# Design review: a minibinder against YigI

The target is the medium/long-chain acyl-CoA thioesterase YigI from Actinomycetota.

Target sequence: MDRWLGDGGMPLLAAVGVTFERYGATEDPVTGWAEASWTPVPLAGNPHGLVQGGVHSVVLDAAMNFAVNAALPGRDRTQASLEMKTEWLRPARPGDALLVRGELVRAARQVAFAEGRVLSSDGTLLSRSTSTFLLHREQSATA

Starting binder sequence: GPDLEAMTLDEVIAYFHRLVRAGAPEAEVKRTLRMIAKRANQMVERYGTFDLESLDALDAAFSAWRRFVQQ

Modelled complex:
């Protein structure tokens, strides 16, 4: 999981100003989360000087994916996002100091559900997302 | 076929299993699985979680999908 810290080897996220700072997980109950700081760069802007809505989706997808992977044991991992919804509530601007948080909602053997949020420095919710992930489970270690 | 947008989560899951048992085209089965995922995401958005029975039903559907594509 430490490979996800910083830009996570994902040049797109670094290019739009994202840095993953921390993550956590528990086994009982099963939880997982990941947090990034996000200072959107001008590259993320739309023609009106606001962060383009699709960039929120890219950032939220990464945070949710990281959160799910943080909760998975061993070499188990997310395989693919099957369904994602993003809701844009308030605009973000290049140079804003934002927090991105992904959280596991529930995990089963073949599927996991996550949510993500983009928050301003004063805690205002700017955008949020939910997603369903297909899981890849390695051979059972309990056998 | 039926209007998936009108179905509840339980209805879409039941329909999904009927398609799988019938050997329906993979694209139709996958489209129905995506609706299951959409309804599940709506439950997360509205309620923040699932009960264990709903989670078990979702996991069973995704397990059936994985077996379906391996045949």
């Amino acid at each position: 999981m430490d490979r996800w810290l910083g830009d996570g080897g994902m040049p797109l996220l670094a290019a739009v100003g994202v840095t993953f700072e921390r993550y956590g997980a528990t086994e009982d109950p099963v939880t997982g989360w990941a947090e990034a700081s996000w200072t959107p760069v001008p590259l993320a802007g739309n023609p009106h000087g606001l962060v383009q809505g699709g960039v929120h989706s890219v950032v939220l997808d990464a945070a949710m994916n990281f959160a799910v992977n943080a909760a998975l044991p061993g070499r188990d991992r997310t395989q693919a996002s099957l369904e994602m919804k993003t809701e844009w509530l308030r605009p973000a601007r290049p140079g804003d100091a934002l927090l991105v948080r992904g959280e596991l909602v529930r995990a089963a053997r073949q599927v996991a559900f996550a949510e993500g949020r983009v928050l301003s420095s004063d805690g205002t919710l700017l955008s949020r997302s939910t997603s369903t992930f297909l899981l890849h489970r390695e051979q059972s270690a309990t056998a | 076929g039926p209007d998936l947008e009108a179905m509840t989560l339980d209805e879409v899951i039941a329909y999904f299993h009927r398609l799988v048992r019938a050997g329906a085209p993979e694209a139709e089965v996958k489209r129905t699985l995506r609706m299951i995922a959409k309804r599940a995401n709506q439950m997360v958005e509205r309620y923040g979680t699932f009960d264990l029975e709903s989670l078990d039903a979702l996991d069973a559907a995704f397990s059936a999908w994985r077996r379906f594509v391996q045949q």

All structures and changes in binding described here are computational predictions, and none has been checked by experiment.

## Helix 3 and the loop before it

Round 1 makes the substitution L55F in helix 3 of the binder, and predicted affinity decreases. The leucine lies against target R106 and A108, whereas the phenylalanine variant cannot be placed with confidence. Both side chains are hydrophobic, and the contacts do not explain the loss.

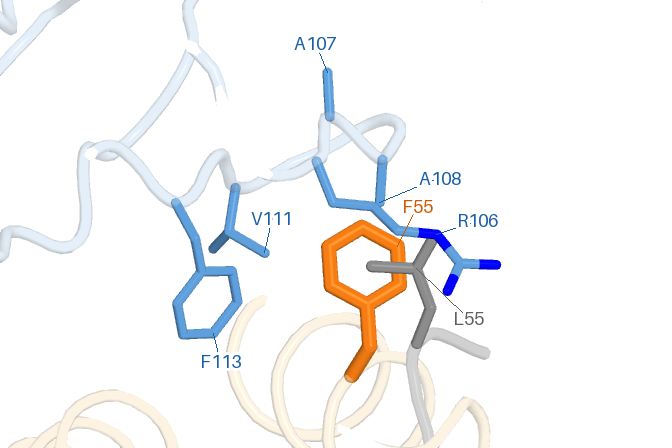
L55F beside target R106, A108 and F113, with the old side chain in gray, the new one in orange and target residues in blue. Here and below, any dashes link polar atoms that lie close in one sampled model; the text counts only contacts that most of the models share.

Round 2 pairs K30S in helix 2 with D59H in helix 3, and comes out behind the starting design in the prediction. Binder K30 has no stable target contact, but D59 touches target A108 and R109 and hydrogen bonds to the backbone of R109 and Q110. The variant's pose is uncertain, so losing that grip on the target loop is only the likelier cause.

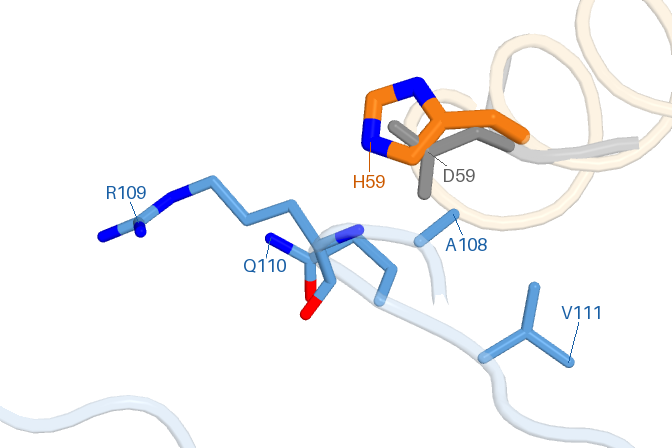
D59H laid onto the earlier design's pose, near target A108, R109 and Q110.

With D59Y alone in round 3, the design is less likely to bind, by the model, and no reliable pose emerges. A short carboxylate is well suited to accepting hydrogen bonds from backbone amides, a role that a large neutral ring probably cannot fill.

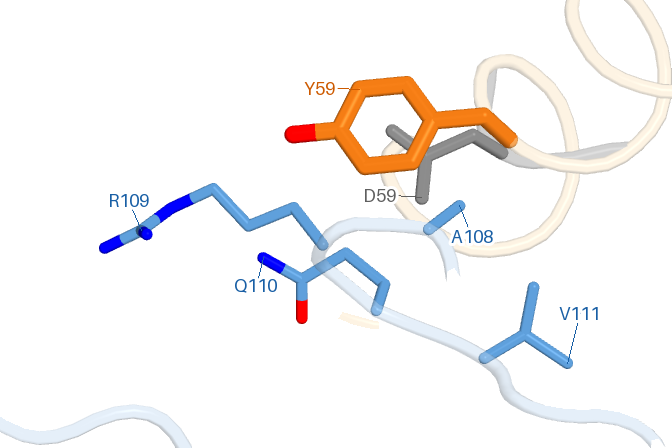
D59Y laid onto the earlier design's pose, with target A108 through V111.

Round 4 tries F62V in helix 3, and predicted affinity is about unchanged. The ring touches target L82, Q110, V111 and T132, while valine reaches Q110 and L134. Elsewhere, binder L33 loses contact with target L82, but binder V44 and L58 pick up target F113 and V111, respectively. Such shifts may offset one another, and the starting design remains the current lead.

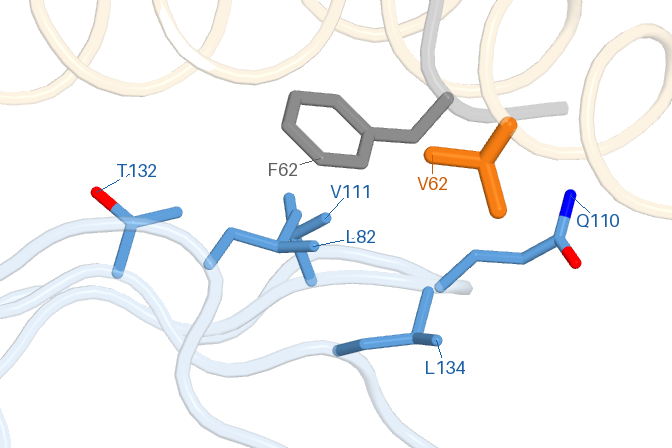
F62V among target L82, Q110, V111, T132 and L134.

Round 5 combines F50M, in the loop before helix 3, with L55K, and is expected to reduce affinity. Binder F50 rests against target R106 and F113 and makes a backbone hydrogen bond to R106. The variant has no dependable pose. Removing the ring and bringing a positive charge near target R106 could both contribute.

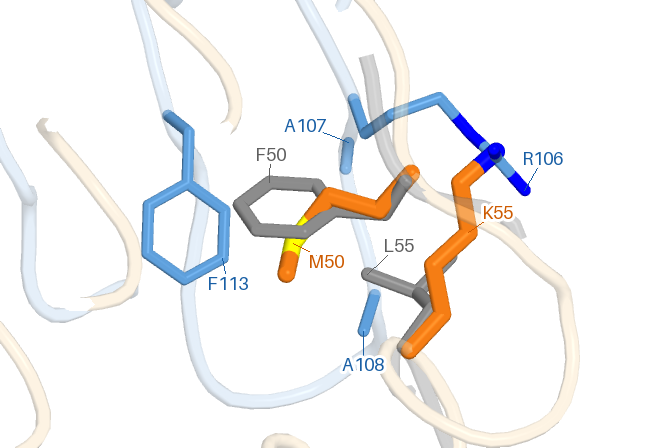
L55K and F50M laid onto the earlier design's pose, near target R106, A108 and F113.

## The target strands around F113 and T132

Round 6 introduces A40G in helix 2 and L58I in helix 3, and predicted affinity increases greatly. Both original residues touch target F113. Afterwards I58 keeps that contact, G40 only grazes the ring, and binder V44 and L55 now reach it too. Removing a methyl group and reshaping the leucine may let the helices close around F113, though neither substitution can be credited alone. Both are carried into the current lead.

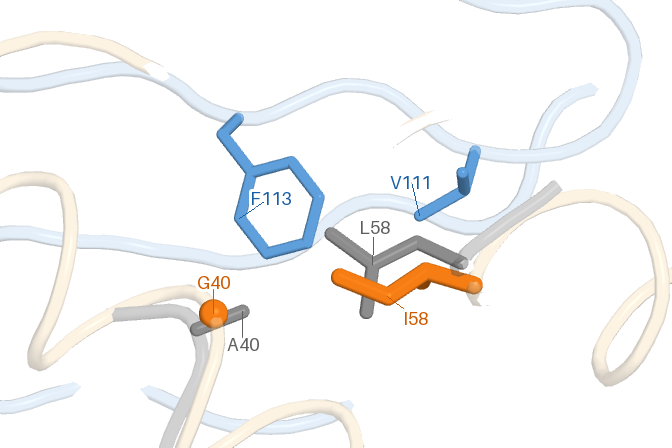
L58I and A40G beside target V111 and F113.

In round 7, F50G leaves the design far less likely to bind, by the model. Glycine has no side chain to lay against target R106 and F113, and the binder's placement becomes uncertain. Lost hydrophobic cover and a more flexible loop are both plausible reasons.

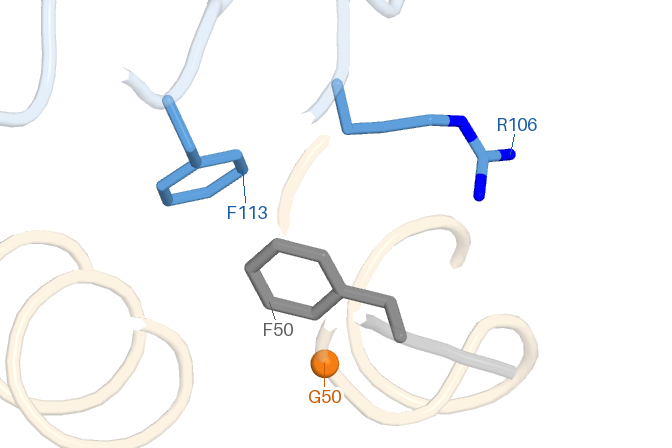
F50G with target R106 and F113.

Round 8 places E45I in helix 2 and comes out far behind in the prediction. The glutamate forms a salt bridge with target K85, although it also lies near the like charge of target E87. Isoleucine cannot pair with a lysine and yields no trustworthy pose, suggesting that the attraction outweighs the repulsion.

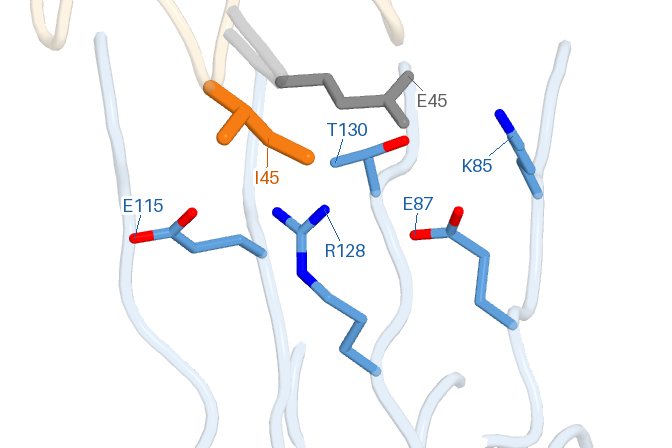
E45I laid onto the earlier design's pose, near target K85, E87 and T130.

Round 9 joins A37Q in helix 2 with G48N in the following loop, and predicted affinity decreases sharply. Binder A37 sits against target T132 and hydrogen bonds to it through its own backbone, while G48 just brushes target V105. The variant is not confidently placed. Glutamine may be too long for so close an approach, or the loop may need glycine's conformational freedom.

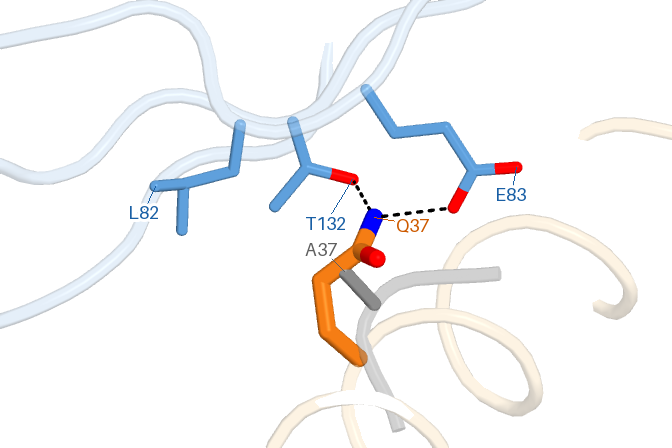
A37Q beside target L82, E83 and T132.

## The Q110 loop and the strands facing helix 2

Round 10 makes R66V near the end of helix 3, which is expected to enhance affinity. Arginine hydrogen bonds to target Q79, Q110 and the backbone of L135, whereas valine simply rests against Q110. Binder I58 gains contact with target V111 and binder W65 with target L134, while the F50 backbone loses its bond to target R106. The added hydrophobic packing may be worth more than polar bonds that compete with water. V66 joins the current lead.

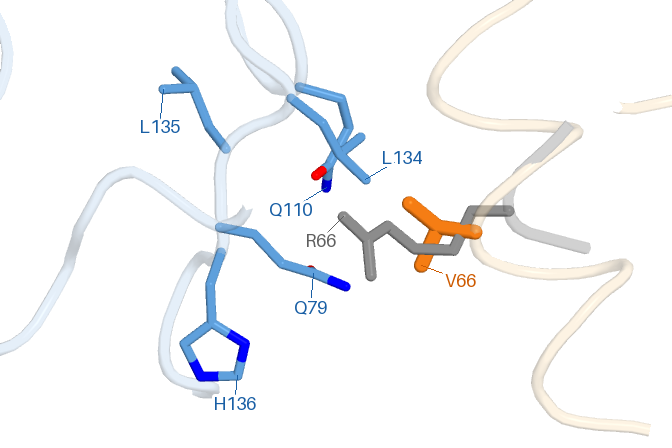
R66V with target Q79, Q110, L134 and L135.

Round 11 tests G40I with N41T and falls far behind in the prediction. Binder N41 lies against target T130 and S131, and hydrogen bonds to the backbone of E83, S131 and T132 as well as the T132 side chain. No reliable pose is found for the variant. Threonine may be too short for this network, and isoleucine may crowd target F113 where glycine leaves room.

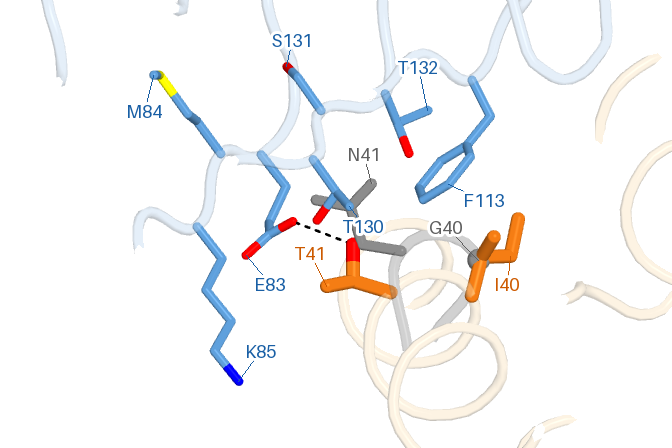
N41T and G40I near target E83, F113, S131 and T132.

For N41E with L55S in round 12, predicted affinity decreases steeply, and the binding arrangement is unresolved. Unlike asparagine, a charged glutamate side chain cannot donate a hydrogen bond to the target backbone. Serine probably also gives up much of leucine's packing against target R106, A108 and F113, so either substitution could be responsible.

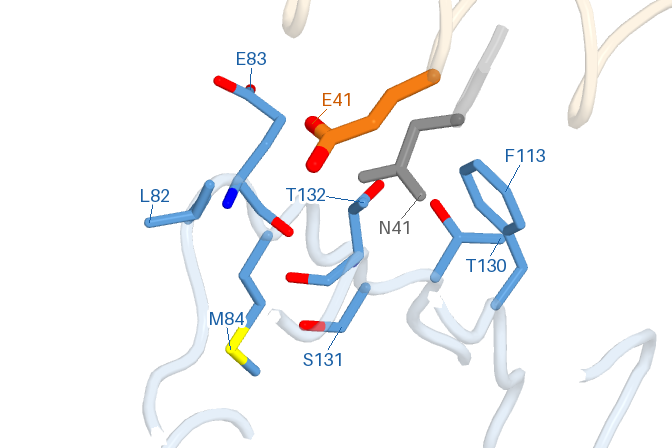
N41E laid onto the earlier design's pose, with target E83, T130, S131 and T132.

Round 13 tries D59V, which is expected to reduce affinity greatly. In the current lead, the aspartate touches target A108, R109 and V111 and bonds to the backbone of R109 and Q110. Valine is of similar size but has no polar group, and its pose is uncertain. Together with the histidine and tyrosine variants, this suggests that the target loop favors aspartate's chemistry as well as its compactness.

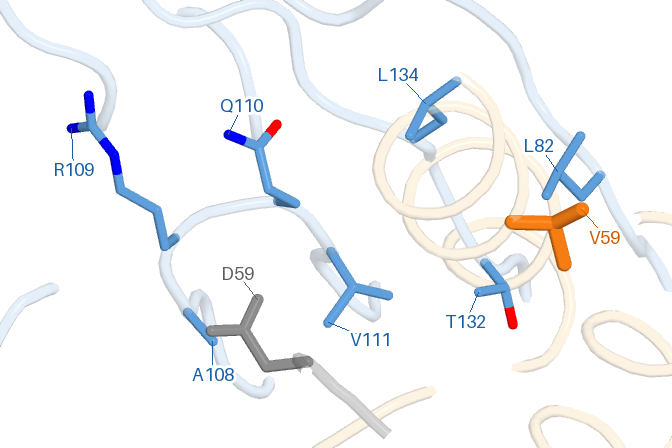
D59V laid onto the earlier design's pose, near target A108, R109, Q110 and V111.

Round 14 combines N41H and E45L, and the design is less likely to bind, by the model. Histidine still hydrogen bonds to target E83, T132 and the S131 backbone, but the bonds to the E83 and T132 backbone are gone. Leucine loses the salt bridge to target K85 and finds no lasting contact. Binder A37 also loses its bond to target T132, and binder V44 its contact with target F113, so helix 2 may be seated less well.

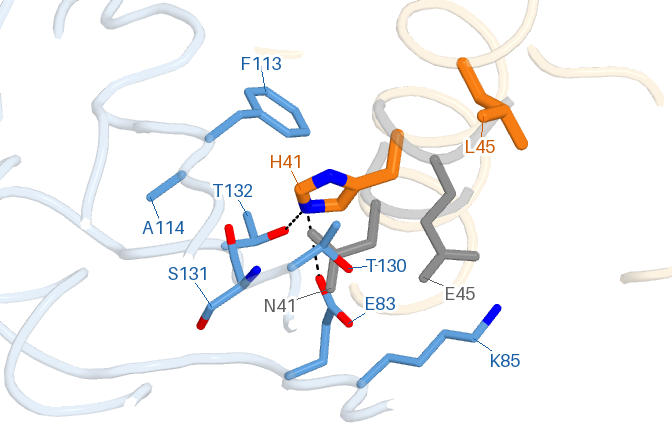
N41H and E45L with target E83, K85, S131 and T132.

In round 15, K30R with G40I comes out far behind in the prediction. Binder K30 and G40 only skim target L82 and F113, respectively, and the variant cannot be reliably positioned. Since K30R keeps the charge and G40I also appears in the large loss of round 11, crowding at position 40 is the likelier explanation.

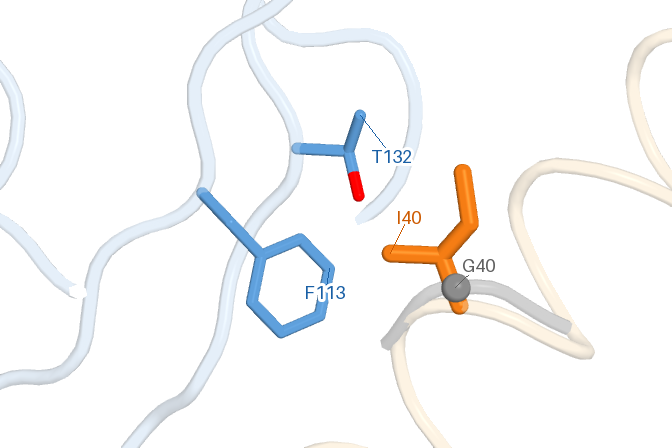
G40I beside target F113 and T132.

## The R106 and L82 edges

Round 16 brings L52D and L55W into helix 3, and predicted affinity increases. Binder L52 has no consistent target contact, but D52 forms a salt bridge with target R106. Tryptophan keeps leucine's contacts with target R106, A108 and F113 and adds A107. Binder R34 and A37 gain contact with target L82, although some contacts lapse, including the bond from binder D59 to the target R109 backbone. Charge pairing and broader packing may both help, but given L55F in round 1, an aromatic ring alone is no assurance. Both substitutions enter the current lead.

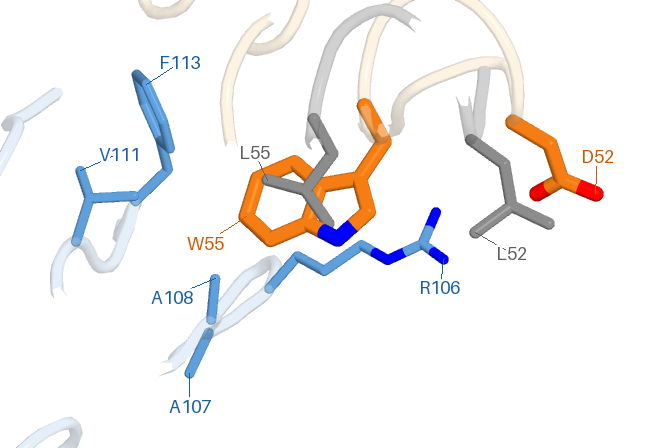
L55W and L52D with target R106, A107, A108 and F113.

Round 17 pairs A37M with F50I and is expected to reduce affinity severely. Binder A37 fits against target L82 and T132, and binder F50 against target R106 and F113, while the variant has no convincing pose. Methionine may hold helix 2 away from the strands, and isoleucine may be a poor replacement for a flat ring.

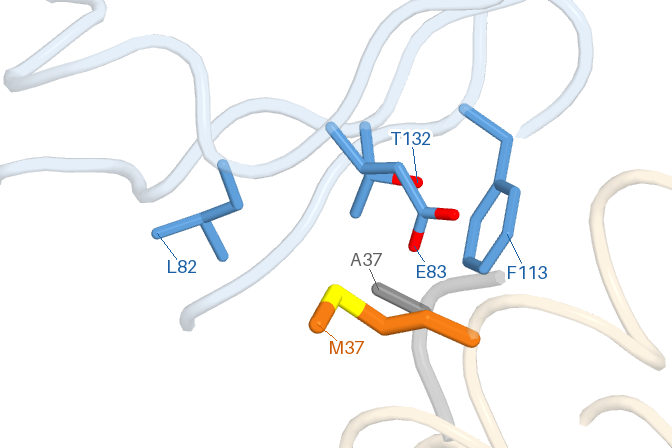
A37M near target L82, E83, F113 and T132.

With R34K in helix 2 and F50L in round 18, the design is far less likely to bind, by the model. The arginine packs against target L82, which lysine hardly reaches. L50 keeps contact with target F113 and gains a backbone hydrogen bond to R106, but no longer packs against that arginine. Binder A37 and V44 lose target L82 and T130, respectively. The lost packing appears to outweigh the gains, which include restored bonds from binder D59 to the target loop, and neither substitution is kept.

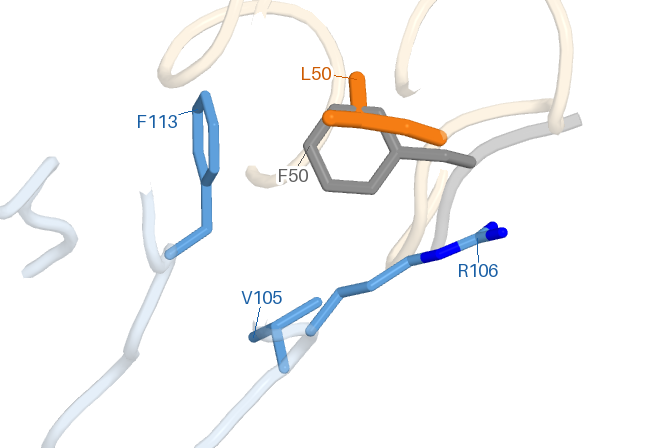
F50L beside target V105, R106 and F113.

## The whole interface

The best design is the one from round 16, carrying A40G, L52D, L55W, L58I and R66V. It comes out far ahead of the start in the prediction, with a confidently modelled interface.

Final binder sequence: GPDLEAMTLDEVIAYFHRLVRAGAPEAEVKRTLRMIAKRGNQMVERYGTFDDESWDAIDAAFSAWVRFVQQ

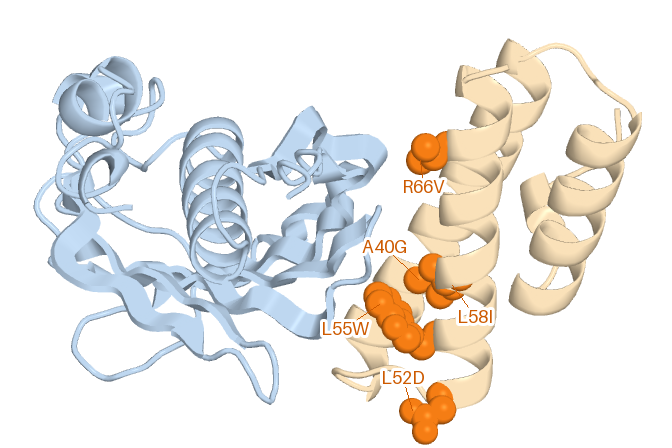
The whole final complex, with the target in pale blue, the binder in pale orange and side chains that differ from the start as orange spheres.

The predictions favor a binder that surrounds target F113 with hydrophobic side chains, here V44, F50, W55 and I58, with glycine leaving room at position 40. Every variant that replaces binder F50 falls behind, even with another hydrophobic residue, so the ring is worth keeping. Near target R106, the preferred combination is aspartate at binder position 52 with tryptophan at 55. Like G40 and I58, these are supported only as a pair.

Around that core, the predictions favor specific polar groups on the binder: asparagine at 41 for target T132 and the E83 backbone, glutamate at 45 for target K85, and aspartate at 59 beside the target loop at A108. The far end of helix 3 is more permissive, with valine tolerated at 62 and preferred to arginine at 66. The changes to avoid are hydrophobic or aromatic replacements for the acids at 45 and 59, loss of the ring at 50 and, judging from paired substitutions only, replacement of N41 or added bulk at 37 and 40.